Interviewer: The starting design is a 66-residue minibinder against a thioesterase family protein from Campylobacter.

Target: MMKFRVYYDDTDAQGIVYHANYLRFCERARSEYIFRTLGKDAFSGQNYFVLTSINAKFRASARLGDEIEVRSVCAKNSDLAIILEQEILLGDKVIFSAEVQLVYIENGKISRIPNRFKEILSKIS

Starting binder: DMEDFKVALNRQLAALGPVSGVEVVMRLSGDKTMVRITAGEDVWYFRFDPRRQILVEASKEEYDAN

The two are predicted to dock like this:
Amino acid sequence: MMKFRVYYDDTDAQGIVYHANYLRFCERARSEYIFRTLGKDAFSGQNYFVLTSINAKFRASARLGDEIEVRSVCAKNSDLAIILEQEILLGDKVIFSAEVQLVYIENGKISRIPNRFKEILSKIS
Amino acid sequence: DMEDFKVALNRQLAALGPVSGVEVVMRLSGDKTMVRITAGEDVWYFRFDPRRQILVEASKEEYDAN
């Protein structure tokens, strides 16, 4: 569970978060979890996750100065893909939800997800 | 890449005007990225063009095939 403040660079001229930036908050939340759990060297330029599928629902908007919370759960954890369900909350209200599929790239190729990532992502919260 | 996709998505959603209750589905298959946007009863289909950073209108048939 990760909290973020909405800053100027997240918003349009009217102070409303750009729609696609909800996906960025979700990416930051899962990346921060990985860094906190495995350390700053968890990734390299040659080893990283890519999103291969997104199903996103935009329910309401956040504004400049709001504090939002990202909740994440693992829906599927297999050798080749991890599926996460992520929600963004403003107070008690879910304003955005997404189901995302992650695939691991190792040296330019799709590879099996290393056990260290499978273990920690199965417990993401 | 994901940053280029986000730019294209923001442009497309802005062009639709103020909509709430929007659903976006993105799928990567090979070198193609297909997108479906739903708002109320309206449904639109797109292909992502990363060089132009836009979503290009596509048919449902093209979306289903990829």

How does it sit?

Designer: Structures and outcomes here are all computed, with no assay behind any verdict. The binder's first strand runs along a target strand, making backbone hydrogen bonds to the target's Thr52, Ile54, Ala56 and Phe58. Its first helix lies alongside, with Met2 against the target's Leu51 and Ile54, Glu3 in a salt bridge with target Arg24, and Asn10 and Leu13 meeting the target's stretch from Tyr18 to Ala20.

Interviewer: Each trial makes swaps in the best binder so far, the baseline. Does tyrosine in place of Val24 damage the interface?

Designer: Yes, predicted binding suffers. Valine rests against the target's Phe58. Tyrosine keeps the backbone bond to target Ala56 and reaches the target's Leu23 and Phe96, but gives up Phe58. The compact side chain probably fits better.

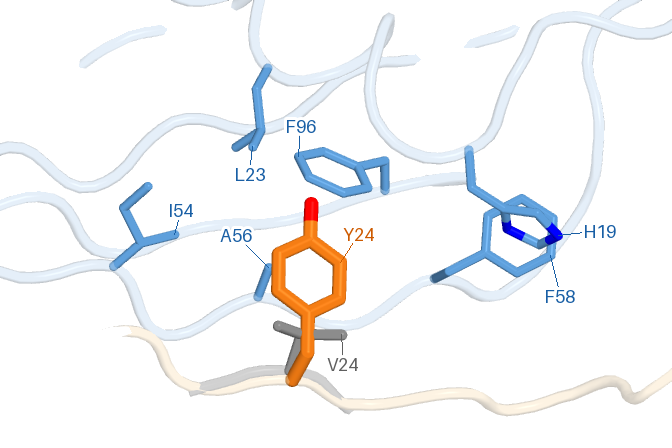
Tyrosine (orange) in place of Val24 (gray), with target residues in blue, including Leu23, Ala56, Phe58 and Phe96. These views use one predicted model apiece and draw its polar contacts as dashes; only those that persist from model to model count as bonds in the text.

Interviewer: How would you classify tryptophan in place of Met2, methionine in place of Val22 and histidine in place of Glu23, together?

Designer: Neutral, as predicted affinity goes. Tryptophan keeps methionine's contacts, touches target Leu23 and hydrogen-bonds to target Glu27. Position 22 stays on target Phe58, and histidine adds a hydrogen bond to target Asn55. The extra contacts bring no clear gain, so the baseline stays.

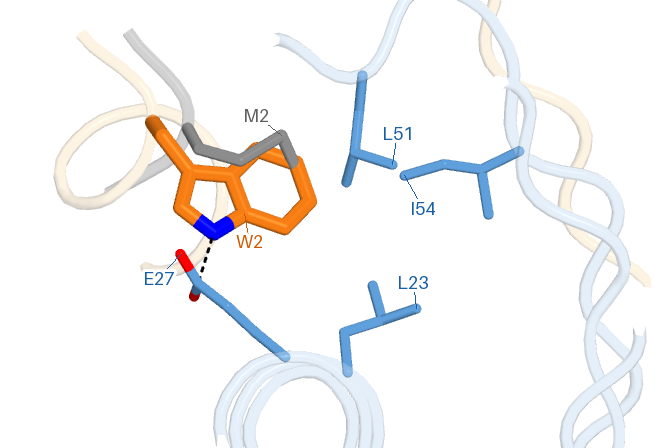
Tryptophan in place of Met2, with the target's Leu23, Glu27, Leu51 and Ile54.

Interviewer: With glutamate in place of Val24, is the binder tighter or looser?

Designer: Far looser in the prediction, which cannot place the binder reliably. There are no new contacts to read, but a charge is probably costly in the nonpolar spot valine fills beside target Phe58.

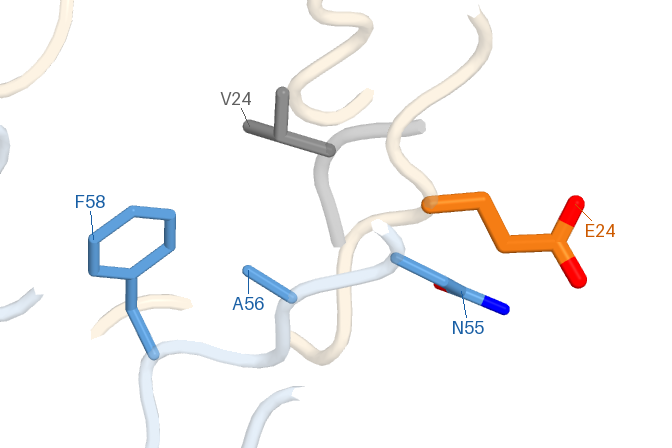
Glutamate in place of Val24, with the target's Asn55, Ala56 and Phe58.

Interviewer: What do tyrosines in place of Gly21 and Glu23, plus leucine in place of Met26, do to affinity?

Designer: They lower predicted affinity sharply, leaving no trustworthy arrangement of the complex. The original residues meet the target's Phe58, Lys57 and Ile54, respectively. The strand pairing may be disrupted, but no single swap can be blamed.

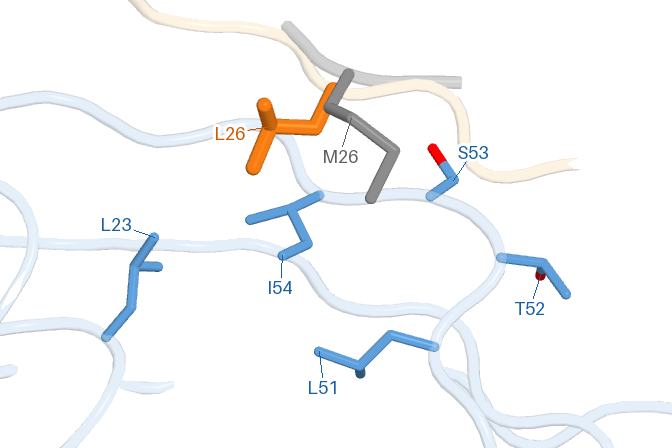
Leucine in place of Met26, with the target's Leu23, Leu51 and Ile54.

Interviewer: Describe binding with phenylalanine in place of Met26.

Designer: It is predicted to be much weaker than the baseline's. The new residue keeps both the packing and the backbone bond with target Ile54, and adds target Leu51. Those contacts don't explain the loss, though a rigid ring may fit less easily than flexible methionine.

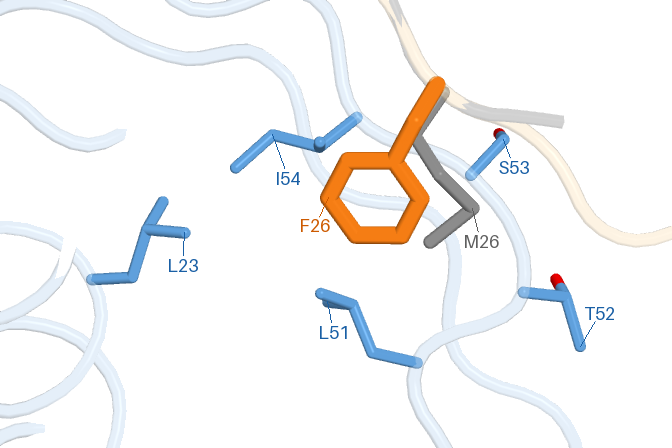
Phenylalanine in place of Met26, with the target's Leu23, Leu51 and Ile54.

Interviewer: Do serine in place of Val24 and lysine in place of Leu28 harm the interface?

Designer: Yes, binding is expected to suffer badly, and the binder's placement becomes uncertain. Valine and leucine offer nonpolar surfaces to the target's Phe58 and Thr52, and both replacements are polar. That fits the sensitivity of position 24, though lysine may contribute.

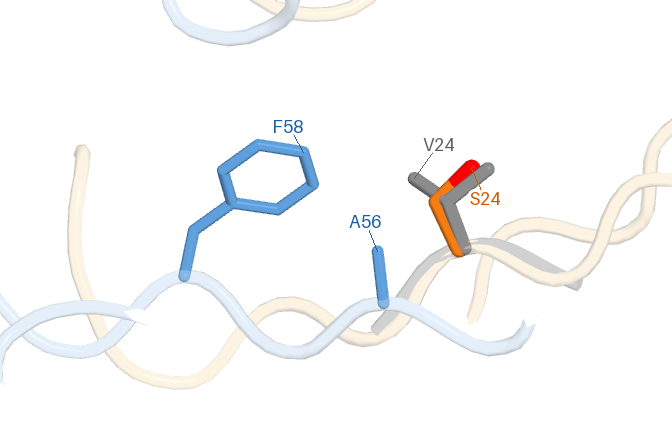
Serine in place of Val24, with the target's Ala56 and Phe58.

Interviewer: Take phenylalanine in place of Val22 with isoleucine in place of Ala58. Enhancing, neutral or detrimental?

Designer: Enhancing, by the prediction, and both enter the baseline. Phe22 keeps valine's backbone bond and packing with target Phe58 while also reaching target His19. The binder's position 58 has no lasting target contact either way. Aromatic packing is the likelier explanation, but the swaps aren't separated.

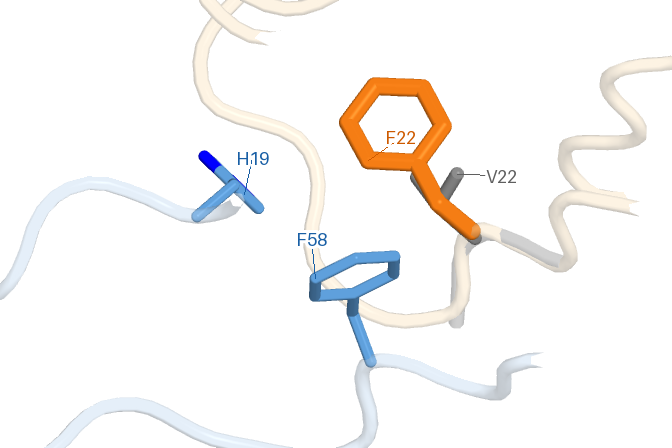
Phenylalanine in place of Val22, with the target's His19 and Phe58.

Interviewer: Relative to that baseline, does glutamine in place of Leu13 make a tighter or looser binder?

Designer: A much looser one, as modelled. Leucine lies against the target's His19 and Phe58. Glutamine hydrogen-bonds to His19 but loses Phe58, and the binder's Asn10 loses its bond to the His19 backbone. Despite gains elsewhere on the helix, a long polar side chain seems to unsettle this corner.

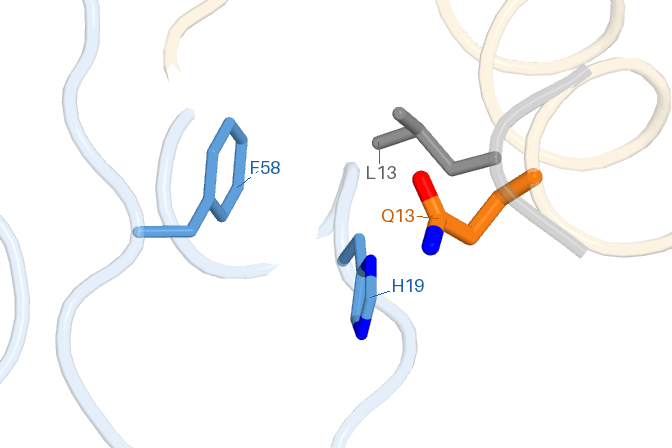
Glutamine in place of Leu13, with the target's His19 and Phe58.

Interviewer: What happens to affinity with threonine in place of Leu13, leucine in place of Phe48 and glutamate in place of Arg51?

Designer: Predicted affinity rises, and all three carry forward. Threonine trades leucine's packing for a hydrogen bond to target His19. The binder's Leu9 now touches target Ala20, while its Gly21 loses the backbone bond to target Phe58. Positions 48 and 51 make no consistent target contact. A short polar residue may suit position 13, but the credit belongs to the set.

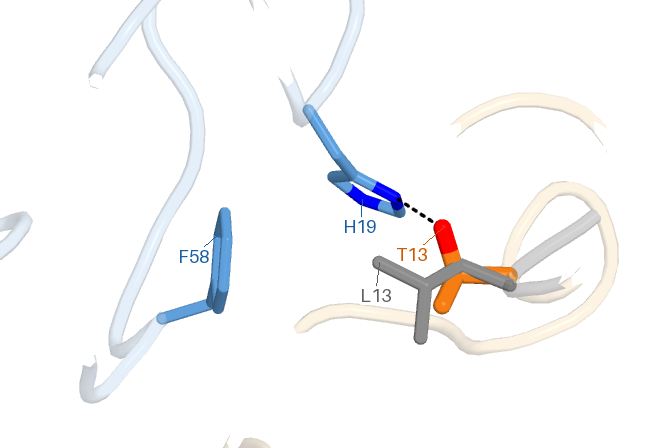
Threonine in place of Leu13, with the target's His19 and Phe58.

Interviewer: How does it bind with alanine in place of Thr13 and serine in place of Val25?

Designer: About as the baseline does, computationally, so neither is kept. Alanine touches target His19 without the hydrogen bond, serine hydrogen-bonds to target Asn55 where valine packs, and the salt bridge to target Arg24 disappears. Either these effects offset one another or each matters little.

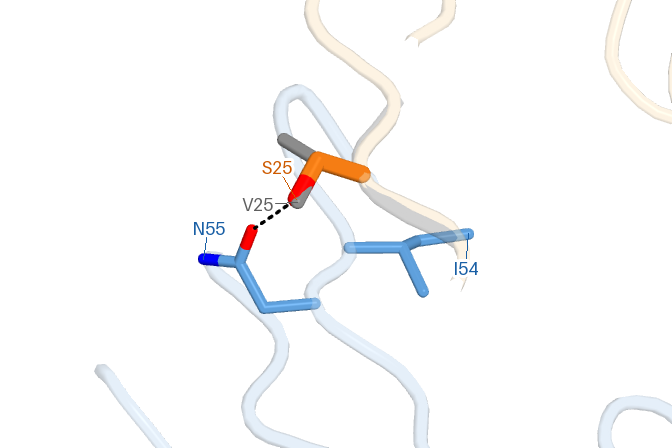
Serine in place of Val25, with the target's Ile54 and Asn55.

Interviewer: Do methionines in place of Thr13 and Leu28 damage the interface?

Designer: Yes, modelled binding weakens. Met28 reproduces leucine's contacts with target Thr52, whereas Met13 leans on target His19 without threonine's hydrogen bond. Since the alanine variant also lacks that bond, added bulk at 13 is a plausible cause, though it isn't isolated.

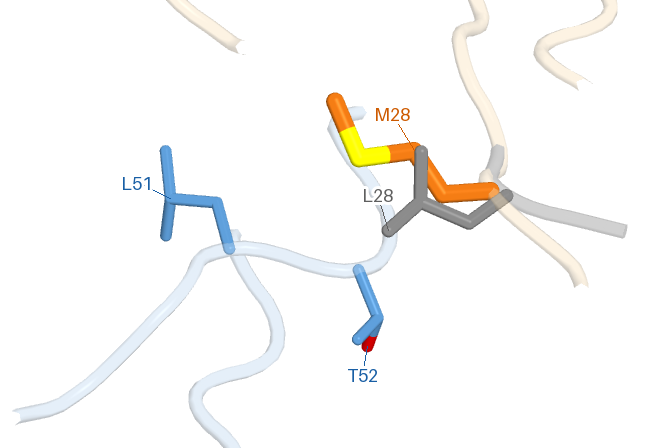
Methionine in place of Leu28, with the target's Leu51 and Thr52.

Interviewer: How would you classify leucine in place of Pro18?

Designer: It enhances predicted affinity and joins the baseline. This loop proline only grazes the target's Arg59, Ala60 and Ser61, and leucine only brushes target His19. The gains are next door in the binder: Val19's backbone bonds to target His19, Ser20 meets target Ala60, and Gly21 regains its bond to target Phe58. Removing proline's constraint probably lets the loop settle.

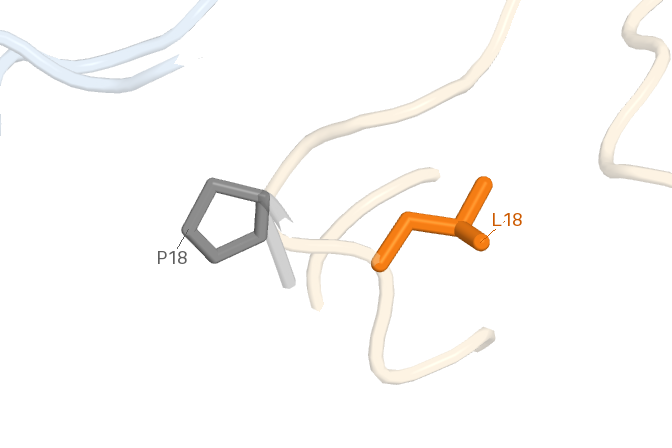
Leucine in place of Pro18, with the old binder laid onto the new pose.

Interviewer: Tighter or looser with leucine in place of Asn10?

Designer: Looser, the prediction says. Asparagine touches the target's Tyr18 and Ala20 and hydrogen-bonds to the target backbone at His19 and Ala20. Leucine retains only Tyr18, and the binder's Leu9 loses Ala20 too. The two are similar in size, so the amide's bonds appear to matter.

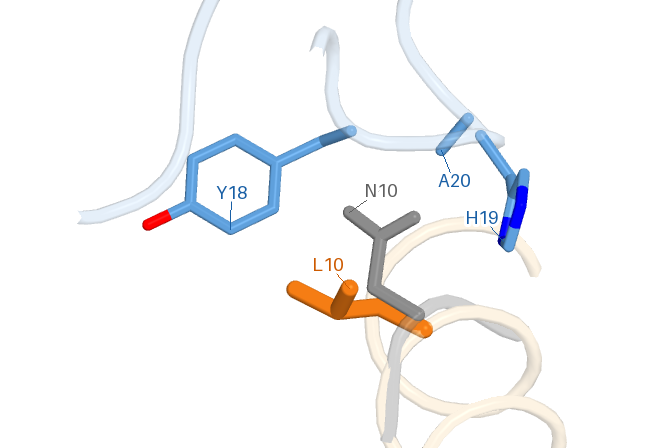
Leucine in place of Asn10, with the target's Tyr18, His19 and Ala20.

Interviewer: What do phenylalanine in place of Leu9 and aspartate in place of Phe22 do to affinity?

Designer: They lower computed affinity greatly. Aspartate keeps the backbone bond but loses the ring's packing against the target's His19 and Phe58. Phe9 reaches both from the helix, apparently without making up for a charge beside that aromatic surface, though its own effect is unknown.

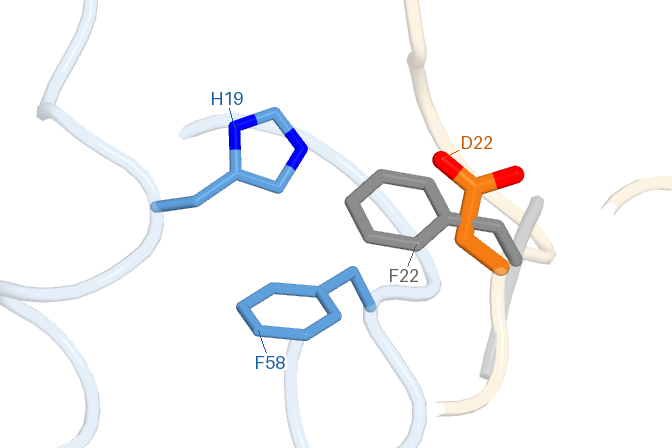
Aspartate in place of Phe22, with the target's His19 and Phe58.

Interviewer: Describe binding with histidine in place of Ser20 and alanine in place of Leu28.

Designer: It is expected to roughly match the baseline, which stays. Histidine keeps serine's contact with target Ala60 and adds packing and a hydrogen bond to target Arg59. Alanine retains both of leucine's interactions with target Thr52, suggesting position 28 needs little bulk.

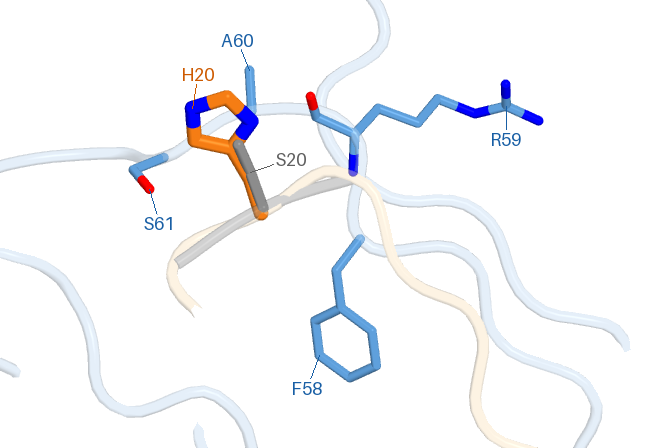
Histidine in place of Ser20, with the target's Phe58, Arg59, Ala60 and Ser61.

Interviewer: Does glycine in place of Met2 hurt the interface?

Designer: Yes, predicted binding suffers severely. Contact with the target's Leu51 and Ile54 vanishes at this position, and the binder shifts. Methionine probably anchors the helix end on that hydrophobic patch, which glycine, lacking a side chain, cannot do.

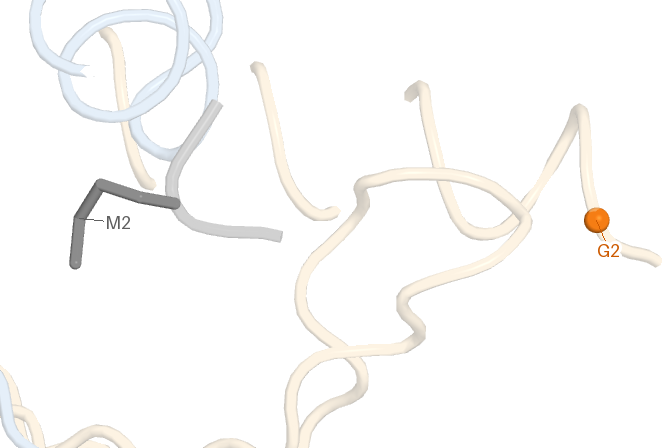
Glycine in place of Met2, with the old binder laid onto the new pose.

Interviewer: Is valine in place of Asn10, with glutamine in place of Gly21, enhancing, neutral or detrimental?

Designer: Detrimental to predicted affinity. Glutamine keeps the bond to target Phe58 and adds one to the backbone of target Arg59. Valine, however, touches only target Tyr18, and the binder's Thr13 stops packing against target His19. As with leucine at 10, losing asparagine's hydrogen bonds is the likely cost, though glutamine may play a part.

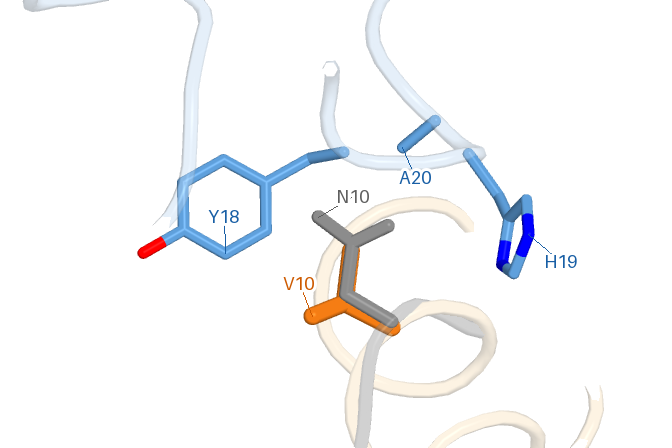
Valine in place of Asn10, with the target's Tyr18, His19 and Ala20.

Interviewer: Which design ranks best overall?

Designer: The one carrying Thr13, Leu18, Phe22, Leu48, Glu51 and Ile58. It is predicted to bind far better than the start, with a confidently modelled interface.

Its sequence: DMEDFKVALNRQTAALGLVSGFEVVMRLSGDKTMVRITAGEDVWYFRLDPERQILVEISKEEYDAN

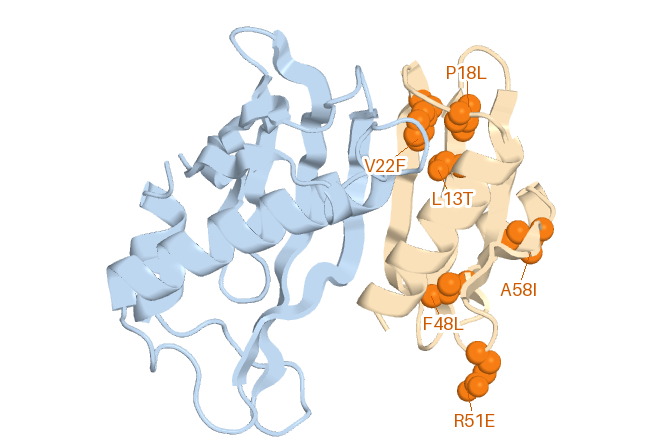
The whole final complex, with the target pale blue, the binder pale orange and side chains that differ from the start as orange spheres.

Interviewer: What does this target want from a binder?

Designer: The predictions favor a strand paired with the target's backbone from Thr52 to Phe58, carrying well-fitted nonpolar side chains: a ring at binder position 22, compact valine at 24 and flexible methionine at 26. On the binder's helix, they favor a large hydrophobic residue at 2, asparagine at 10 to bond with the target backbone, and probably a small residue at 13. In the connecting loop, they prefer leucine to proline at 18. Binder positions 20, 25 and 28 look more tolerant, though only combined swaps show it.

They argue against a negative charge at 22 or 24, aromatic bulk at 24 or 26, long side chains at 13, nonpolar replacements at 10 and glycine at 2. Extra contacts alone don't ensure better predicted binding, so each side chain should match the size and polarity of its spot.